Design review of a minibinder against phage regulatory protein CII

Target, phage regulatory protein CII (CP76) from Ferrimonas, possibly a single domain of it: MSNDKIYQLHKTLHAQSKLMGIDRLYAVVDQAFQHSRGHSIKKGTFHNKLNPDREAHKLNIDEFLHVLLALKAENHHAPILEDLLSLYGMRLEYLSDHPDRQHNYKSFMGDWMGLNKEHGDVQVALTSALSDYKISENELNGIKVELSEHIQALTRLRQALDNVCGKRLD

Starting minibinder, 71 residues: SRIRMTFHPAKPGVSRRTIRRNLFLAYLNAQLVAYLTKKDLEDSDDDGGAIIPIVVTFDDGNHVDIVIELN

The two are predicted to dock like this:
Amino acid sequence: MSNDKIYQLHKTLHAQSKLMGIDRLYAVVDQAFQHSRGHSIKKGTFHNKLNPDREAHKLNIDEFLHVLLALKAENHHAPILEDLLSLYGMRLEYLSDHPDRQHNYKSFMGDWMGLNKEHGDVQVALTSALSDYKISENELNGIKVELSEHIQALTRLRQALDNVCGKRLD
Amino acid sequence: SRIRMTFHPAKPGVSRRTIRRNLFLAYLNAQLVAYLTKKDLEDSDDDGGAIIPIVVTFDDGNHVDIVIELN
């Protein structure tokens, strides 16, 4: 683990804290820290702990997590997480932040629910048409329409499954 | 909360030590994501849980698909 990467993480934390406003960040963090620990952080100490060039002052893990959570509320946390993960050679992707992946899963779930509905519609049409052991021409056409819709629902579900997995084709 | 993980090697023959290391680090990251997201759920009107699908990719090309279930 490189000291340069740890210093870069601290620099990124400091820069994001400045963008939010360090006094504003302190107010949020100090309030949350009082609730969780029953103690206050001195404002000057808090400023020094955020400064990477103040080697005698370090955030402990509780302080770091409270700072990170406060920065997340205003969307200043992502660069810090990226630097933290890079210490271990990791990158994070949220699947909800990839519209094609999110769209494919939503499409699959919608197609699955639609299939269940179309299957039910076929059952209703058949039950109604066969209740008197006679199927009229209108009832036959109605059953064929529902069967066609059920086949289309199956086709969409199969295609949705291909789309969910297809990004992984070798 | 519940975390489900699936390891995907970049190449065949990835050592068990590498798999364990990658899964451990992916798990710690998933816990951090769950912690940060749980605070958002506590502040929202949504009383349901959340499902957070993420992917952690390592520099050697291995990746871990993660599904985080919050309640």

The site had two parts. The binder's first helix lay across a largely hydrophobic helical face of the target, formed by Leu65, Leu68, Leu69, Leu81, Leu85 and Tyr88, with Lys72 offering a positive charge. The binder's second strand and the loop after it paired with the target segment from Gly89 to Leu95 through backbone hydrogen bonds. Target Met90 and Tyr94 linked the two parts, each touching both the binder's helix and its strand.

All structures and binding effects described here came from computation, not measurement. Each variant was built on the current lead, initially the starting design, and compared with it. All mutations were in the binder.

1. Leu32Met, Tyr35Gln and Val56Gln together were a predicted loss for binding. In the binder's helix, Leu32 had rested against target Leu68 and Leu81, and Tyr35 against Leu65 and Leu69, while Val56 on the strand had touched target Met90. The variant could not be placed reliably on the target. Polar glutamines probably suited these hydrophobic surfaces poorly, but the combination did not separate the three effects.

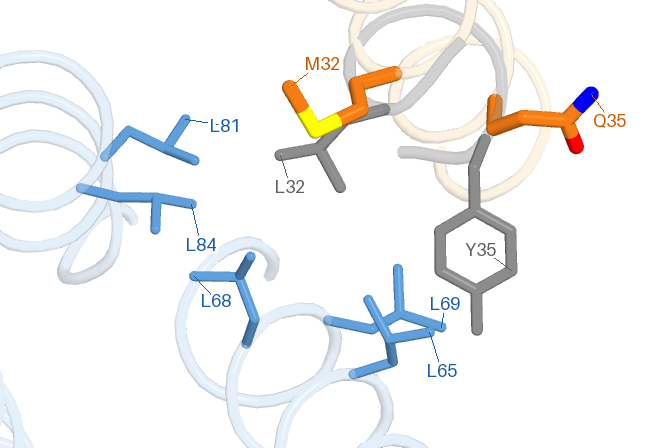
Leu32Met and Tyr35Gln overlaid on the earlier pose near target Leu65, Leu68, Leu69 and Leu81, with old side chains gray, new ones orange and target residues blue. The close-ups each come from a single predicted structure, whose polar contacts are dashed; some don't hold up in repeat predictions, and the text doesn't count them.

2. Asp40Thr, Asp59Gly and His63Ser seemed to diminish computed affinity. Asp40 in the helix had formed a salt bridge with target Lys72. Asp59 in the loop had formed another with target Arg91, along with a backbone hydrogen bond to Gly89, whereas His63 in the third strand had no consistent contact. No dependable bound structure emerged. Removing both acidic partners was a plausible cause, and glycine may also have made the loop more flexible.

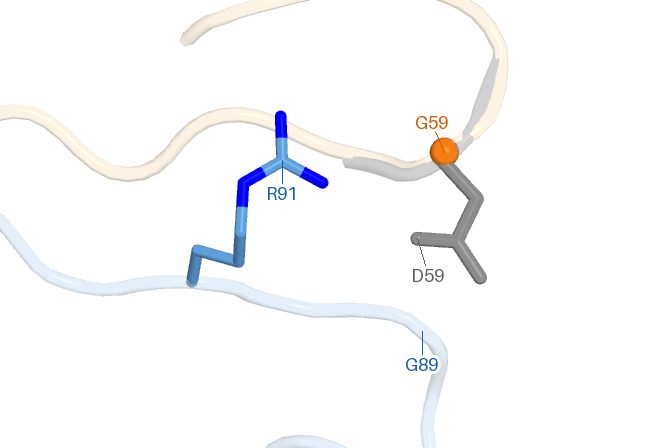
Asp59Gly overlaid on the earlier pose beside target Gly89 and Arg91.

3. Introducing Val56Ile was predicted to raise binding to the target. Valine at this strand position had contacted target Met90, and isoleucine kept that contact while also reaching Leu92. Isoleucine retains the beta branching that suits a strand and adds one carbon, which probably filled the hydrophobic space more completely. This variant became the current lead.

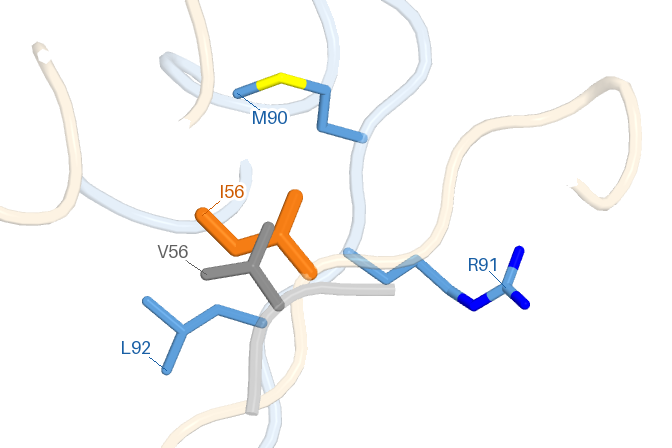
Val56Ile beside target Met90, Arg91 and Leu92.

4. With Tyr35Met, the modelled hold of the binder on the target loosened. Tyrosine had spanned target Leu65 and Leu69 from the helix, but methionine touched only Leu69. The broad ring apparently covered this leucine patch better than a narrow, flexible chain could.

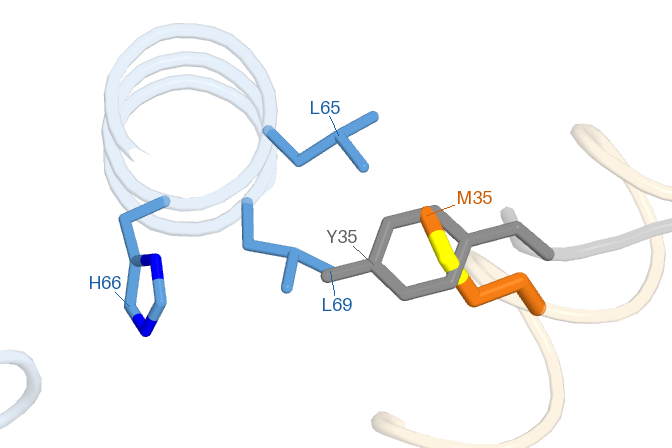
Tyr35Met beside target Leu65, His66 and Leu69.

5. As far as predicted binding went, Leu32Met alone was strongly detrimental. Leucine had joined the helix to target Leu68 and Leu81, and with methionine the binder's placement became uncertain. Since both residues are hydrophobic, the result suggested that leucine's branched shape mattered here.

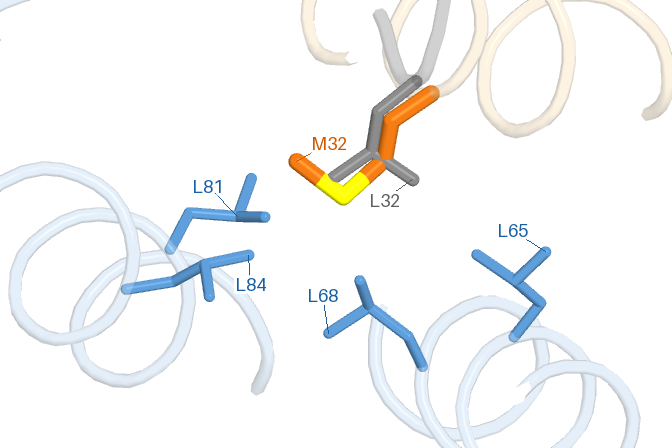
Leu32Met among target Leu65, Leu68, Leu81 and Leu84.

6. For Phe58Leu, the predicted call was sharply reduced binding. Phe58, at the end of the second strand, had lain against target Met90, and the leucine variant gave no trustworthy complex. Aromatic rings interact favorably with methionine sulfur, so leucine may have sacrificed that interaction as well as bulk.

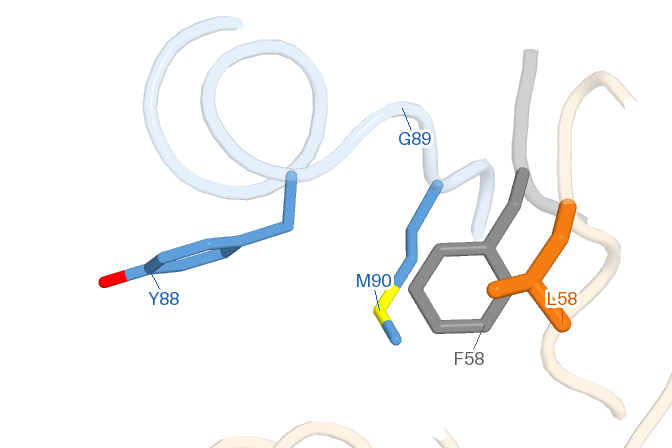
Phe58Leu beside target Tyr88, Gly89 and Met90.

7. Asp40Trp was a large computed loss for binding. It removed the carboxylate that had paired with target Lys72, and the new contacts could not be assigned with confidence. The lost charge probably contributed, and a bulky indole may have been hard to accommodate at this end of the helix.

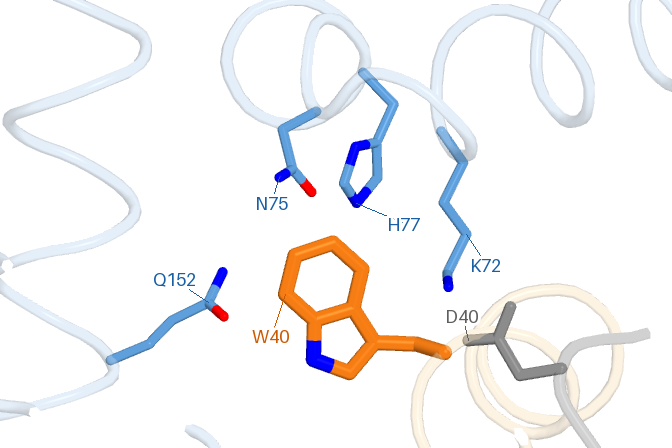
Asp40Trp overlaid on the earlier pose near target Lys72, Asn75, His77 and Gln152.

8. Pro53His seemed to diminish predicted affinity. Histidine preserved both of proline's interactions on the second strand, the backbone hydrogen bond to target Leu95 and the packing against it. Farther away, binder Leu36 lost a contact that it made with target Leu81 in the current lead. The local contacts did not explain the decline.

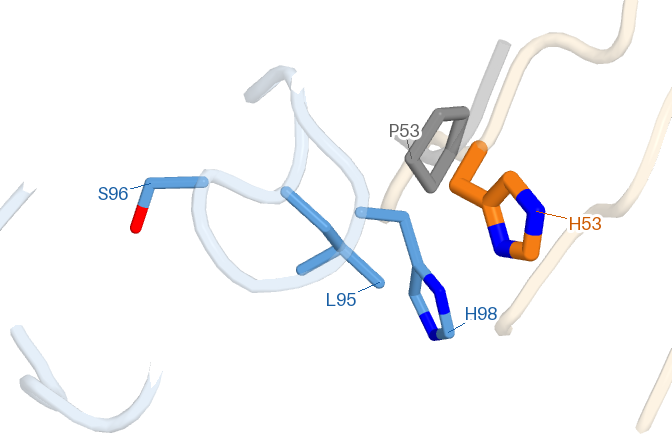
Pro53His beside target Leu95, Ser96 and His98.

9. Introducing Pro53Arg was predicted to lower binding to the target. Arginine kept the interactions with target Leu95 and added a salt bridge to Asp97, while binder Leu36 again lost touch with target Leu81. Taken with the histidine result, this suggested that proline's restriction of the backbone was worth more than an added charge pair.

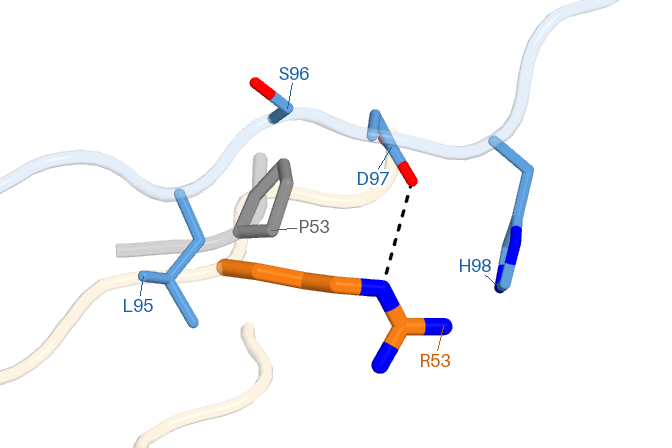
Pro53Arg beside target Leu95, Ser96, Asp97 and His98.

10. With Asp40Tyr, the binder's computed hold on the target loosened greatly. Neutral tyrosine could not reproduce the helix's salt bridge to target Lys72, and no reliable binding arrangement was found. As with tryptophan, an aromatic ring appeared to be a poor substitute for the small acid.

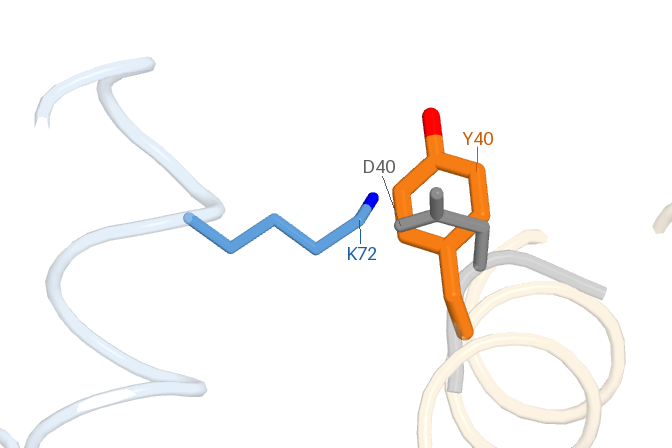
Asp40Tyr overlaid on the earlier pose beside target Lys72.

11. In terms of modelled binding, Asp59Thr was detrimental. Both residues sat against target Gly89 and hydrogen-bonded to it through the backbone. The starting design's salt bridge to target Arg91 was not evident in the current lead, so no lost contact accounted for the result. Aspartate may still have offered electrostatic attraction, or fitted the loop better than beta-branched threonine.

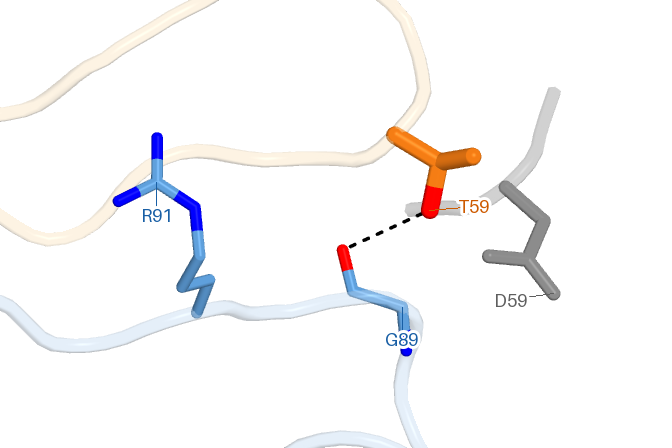
Asp59Thr beside target Gly89 and Arg91.

12. For Leu25Met, the prediction was reduced binding. Leucine and methionine both contacted target Tyr88 and Met90 from the helix, leaving the difference unexplained by contacts. One possibility was that the more flexible methionine paid a higher price to become ordered against the same surface.

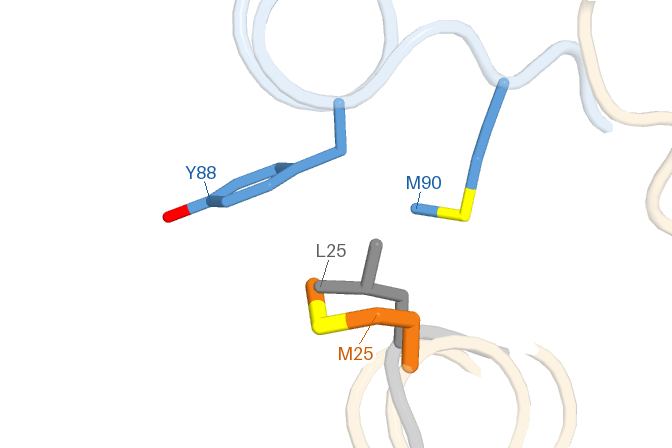
Leu25Met beside target Tyr88 and Met90.

13. Leu36Tyr was a large predicted loss for binding. In the current lead, this helix residue was nested among target Leu68, Leu69, Lys72 and Leu81. The tyrosine variant could not be positioned with confidence. Its long, rigid side chain and polar hydroxyl probably did not fit a space that suited leucine.

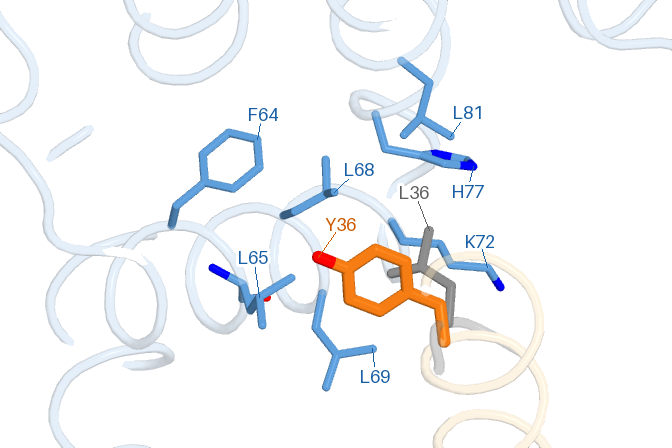
Leu36Tyr overlaid on the earlier pose among target Leu68, Leu69, Lys72, His77 and Leu81.

14. His8Arg, Lys39Ala and His63Ile together seemed to enhance computed affinity. Position 39 in the helix touched target Leu69 as either lysine or alanine. Positions 8 and 63, in the first and third strands, made no persistent target contact before or after. Alanine favors helices and isoleucine favors strands, so the binder's own fold may have benefited, but the contacts gave no explanation and no single mutation could be credited. All three joined Val56Ile in the current lead.

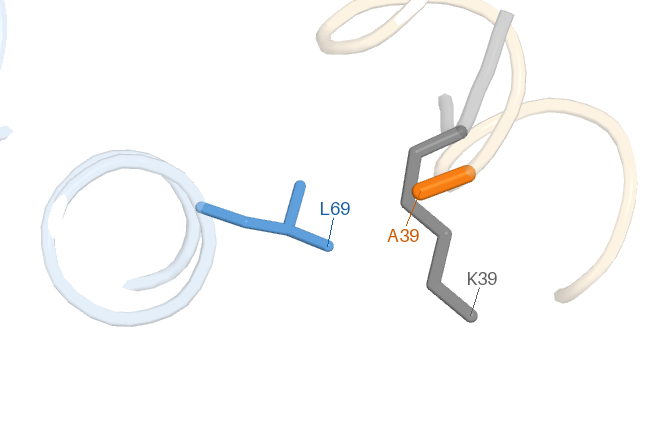
Lys39Ala beside target Leu69.

15. Introducing Asn29Tyr, Asp40Trp and Thr57Tyr was predicted to lower binding. In the helix, Tyr29 kept asparagine's contact with target Leu85 but exchanged Met90 for Leu92, and Trp40 gave up the salt bridge to target Lys72 without finding another partner. On the strand, Tyr57 retained the backbone hydrogen bond to target Arg91, gained packing against Arg91 and Glu93, and hydrogen-bonded to Glu93. Elsewhere, binder Tyr35 lost the hydrogen bond it made to the backbone of target Leu65 in the current lead. Asp40Trp, unfavorable alone, was a likely contributor, while the effects of the two new tyrosines remained unresolved.

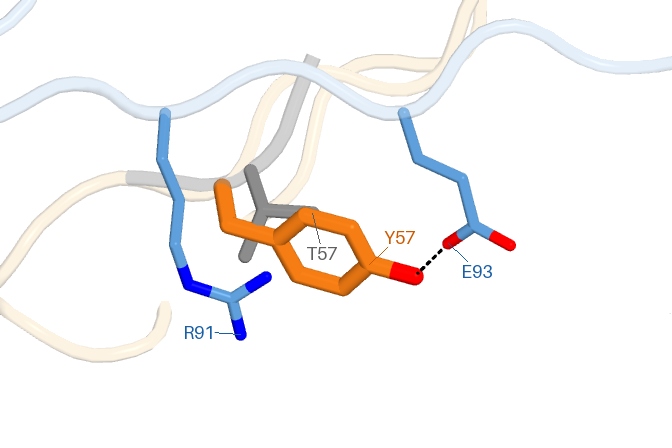
Thr57Tyr beside target Arg91 and Glu93.

16. With Asn29Ala, the modelled hold of the binder on the target tightened. Asparagine in the helix had touched target Leu85 and Met90, whereas alanine touched only Met90, and binder Leu36 lost its contact with target Leu81. The gain was therefore not explained by added contacts. Alanine may have stabilized the helix and avoided burying a polar amide against hydrophobic residues. The mutation was carried into the current lead.

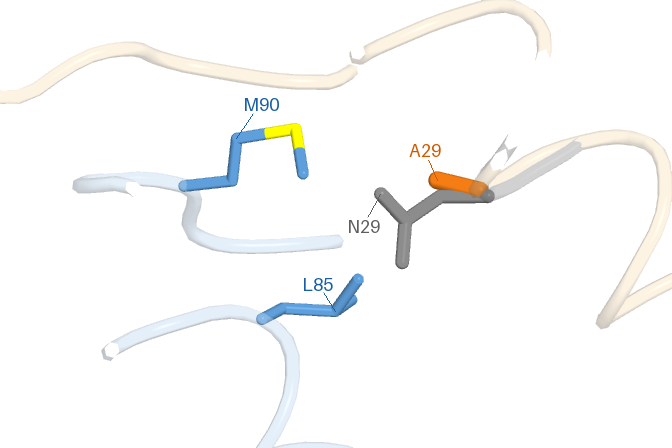
Asn29Ala beside target Leu85 and Met90, with the old binder overlaid on the new pose.

The best design was variant 16, which carried His8Arg, Asn29Ala, Lys39Ala, Val56Ile and His63Ile. It was predicted to bind far better than the starting design, and its interface was modelled with confidence.

Final sequence: SRIRMTFRPAKPGVSRRTIRRNLFLAYLAAQLVAYLTKADLEDSDDDGGAIIPIVITFDDGNIVDIVIELN

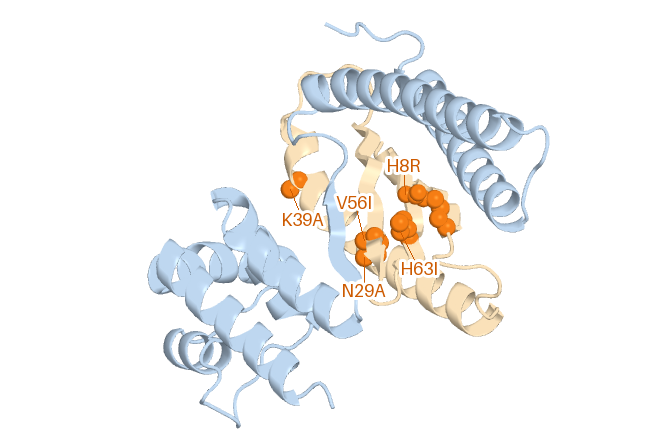
The whole final complex, with the target pale blue, the binder pale orange and side chains that differ from the start as orange spheres.

Against this target, the predictions favored a helix with closely fitted hydrophobic side chains. Binder Leu25 faced target Tyr88 and Met90, while binder Leu32, Tyr35 and Leu36 covered the target's leucine patch. Methionine fared worse at positions 25, 32 and 35, as did tyrosine at 36. Small, nonpolar alanine was preferred to asparagine at 29, and aspartate was strongly preferred to an aromatic residue at 40, opposite target Lys72. Binder Arg8, Ala39 and Ile63 were supported only as a set.

Along the strand and loop, the favored design kept backbone pairing through binder positions 53, 55, 57 and 59, with proline at 53 and aspartate at 59. Isoleucine at 56 reached target Met90 and Leu92, and phenylalanine at 58 placed a ring against Met90. Binder Val33, Ile52 and Ile54 contacted target Tyr94 but were never varied. Overall, the predictions favored side chains that matched the local shape and backbone, and they argued against shrinking the interface aromatics, removing the acids near target Lys72 and Arg91, or accepting a mutation merely because it added a contact.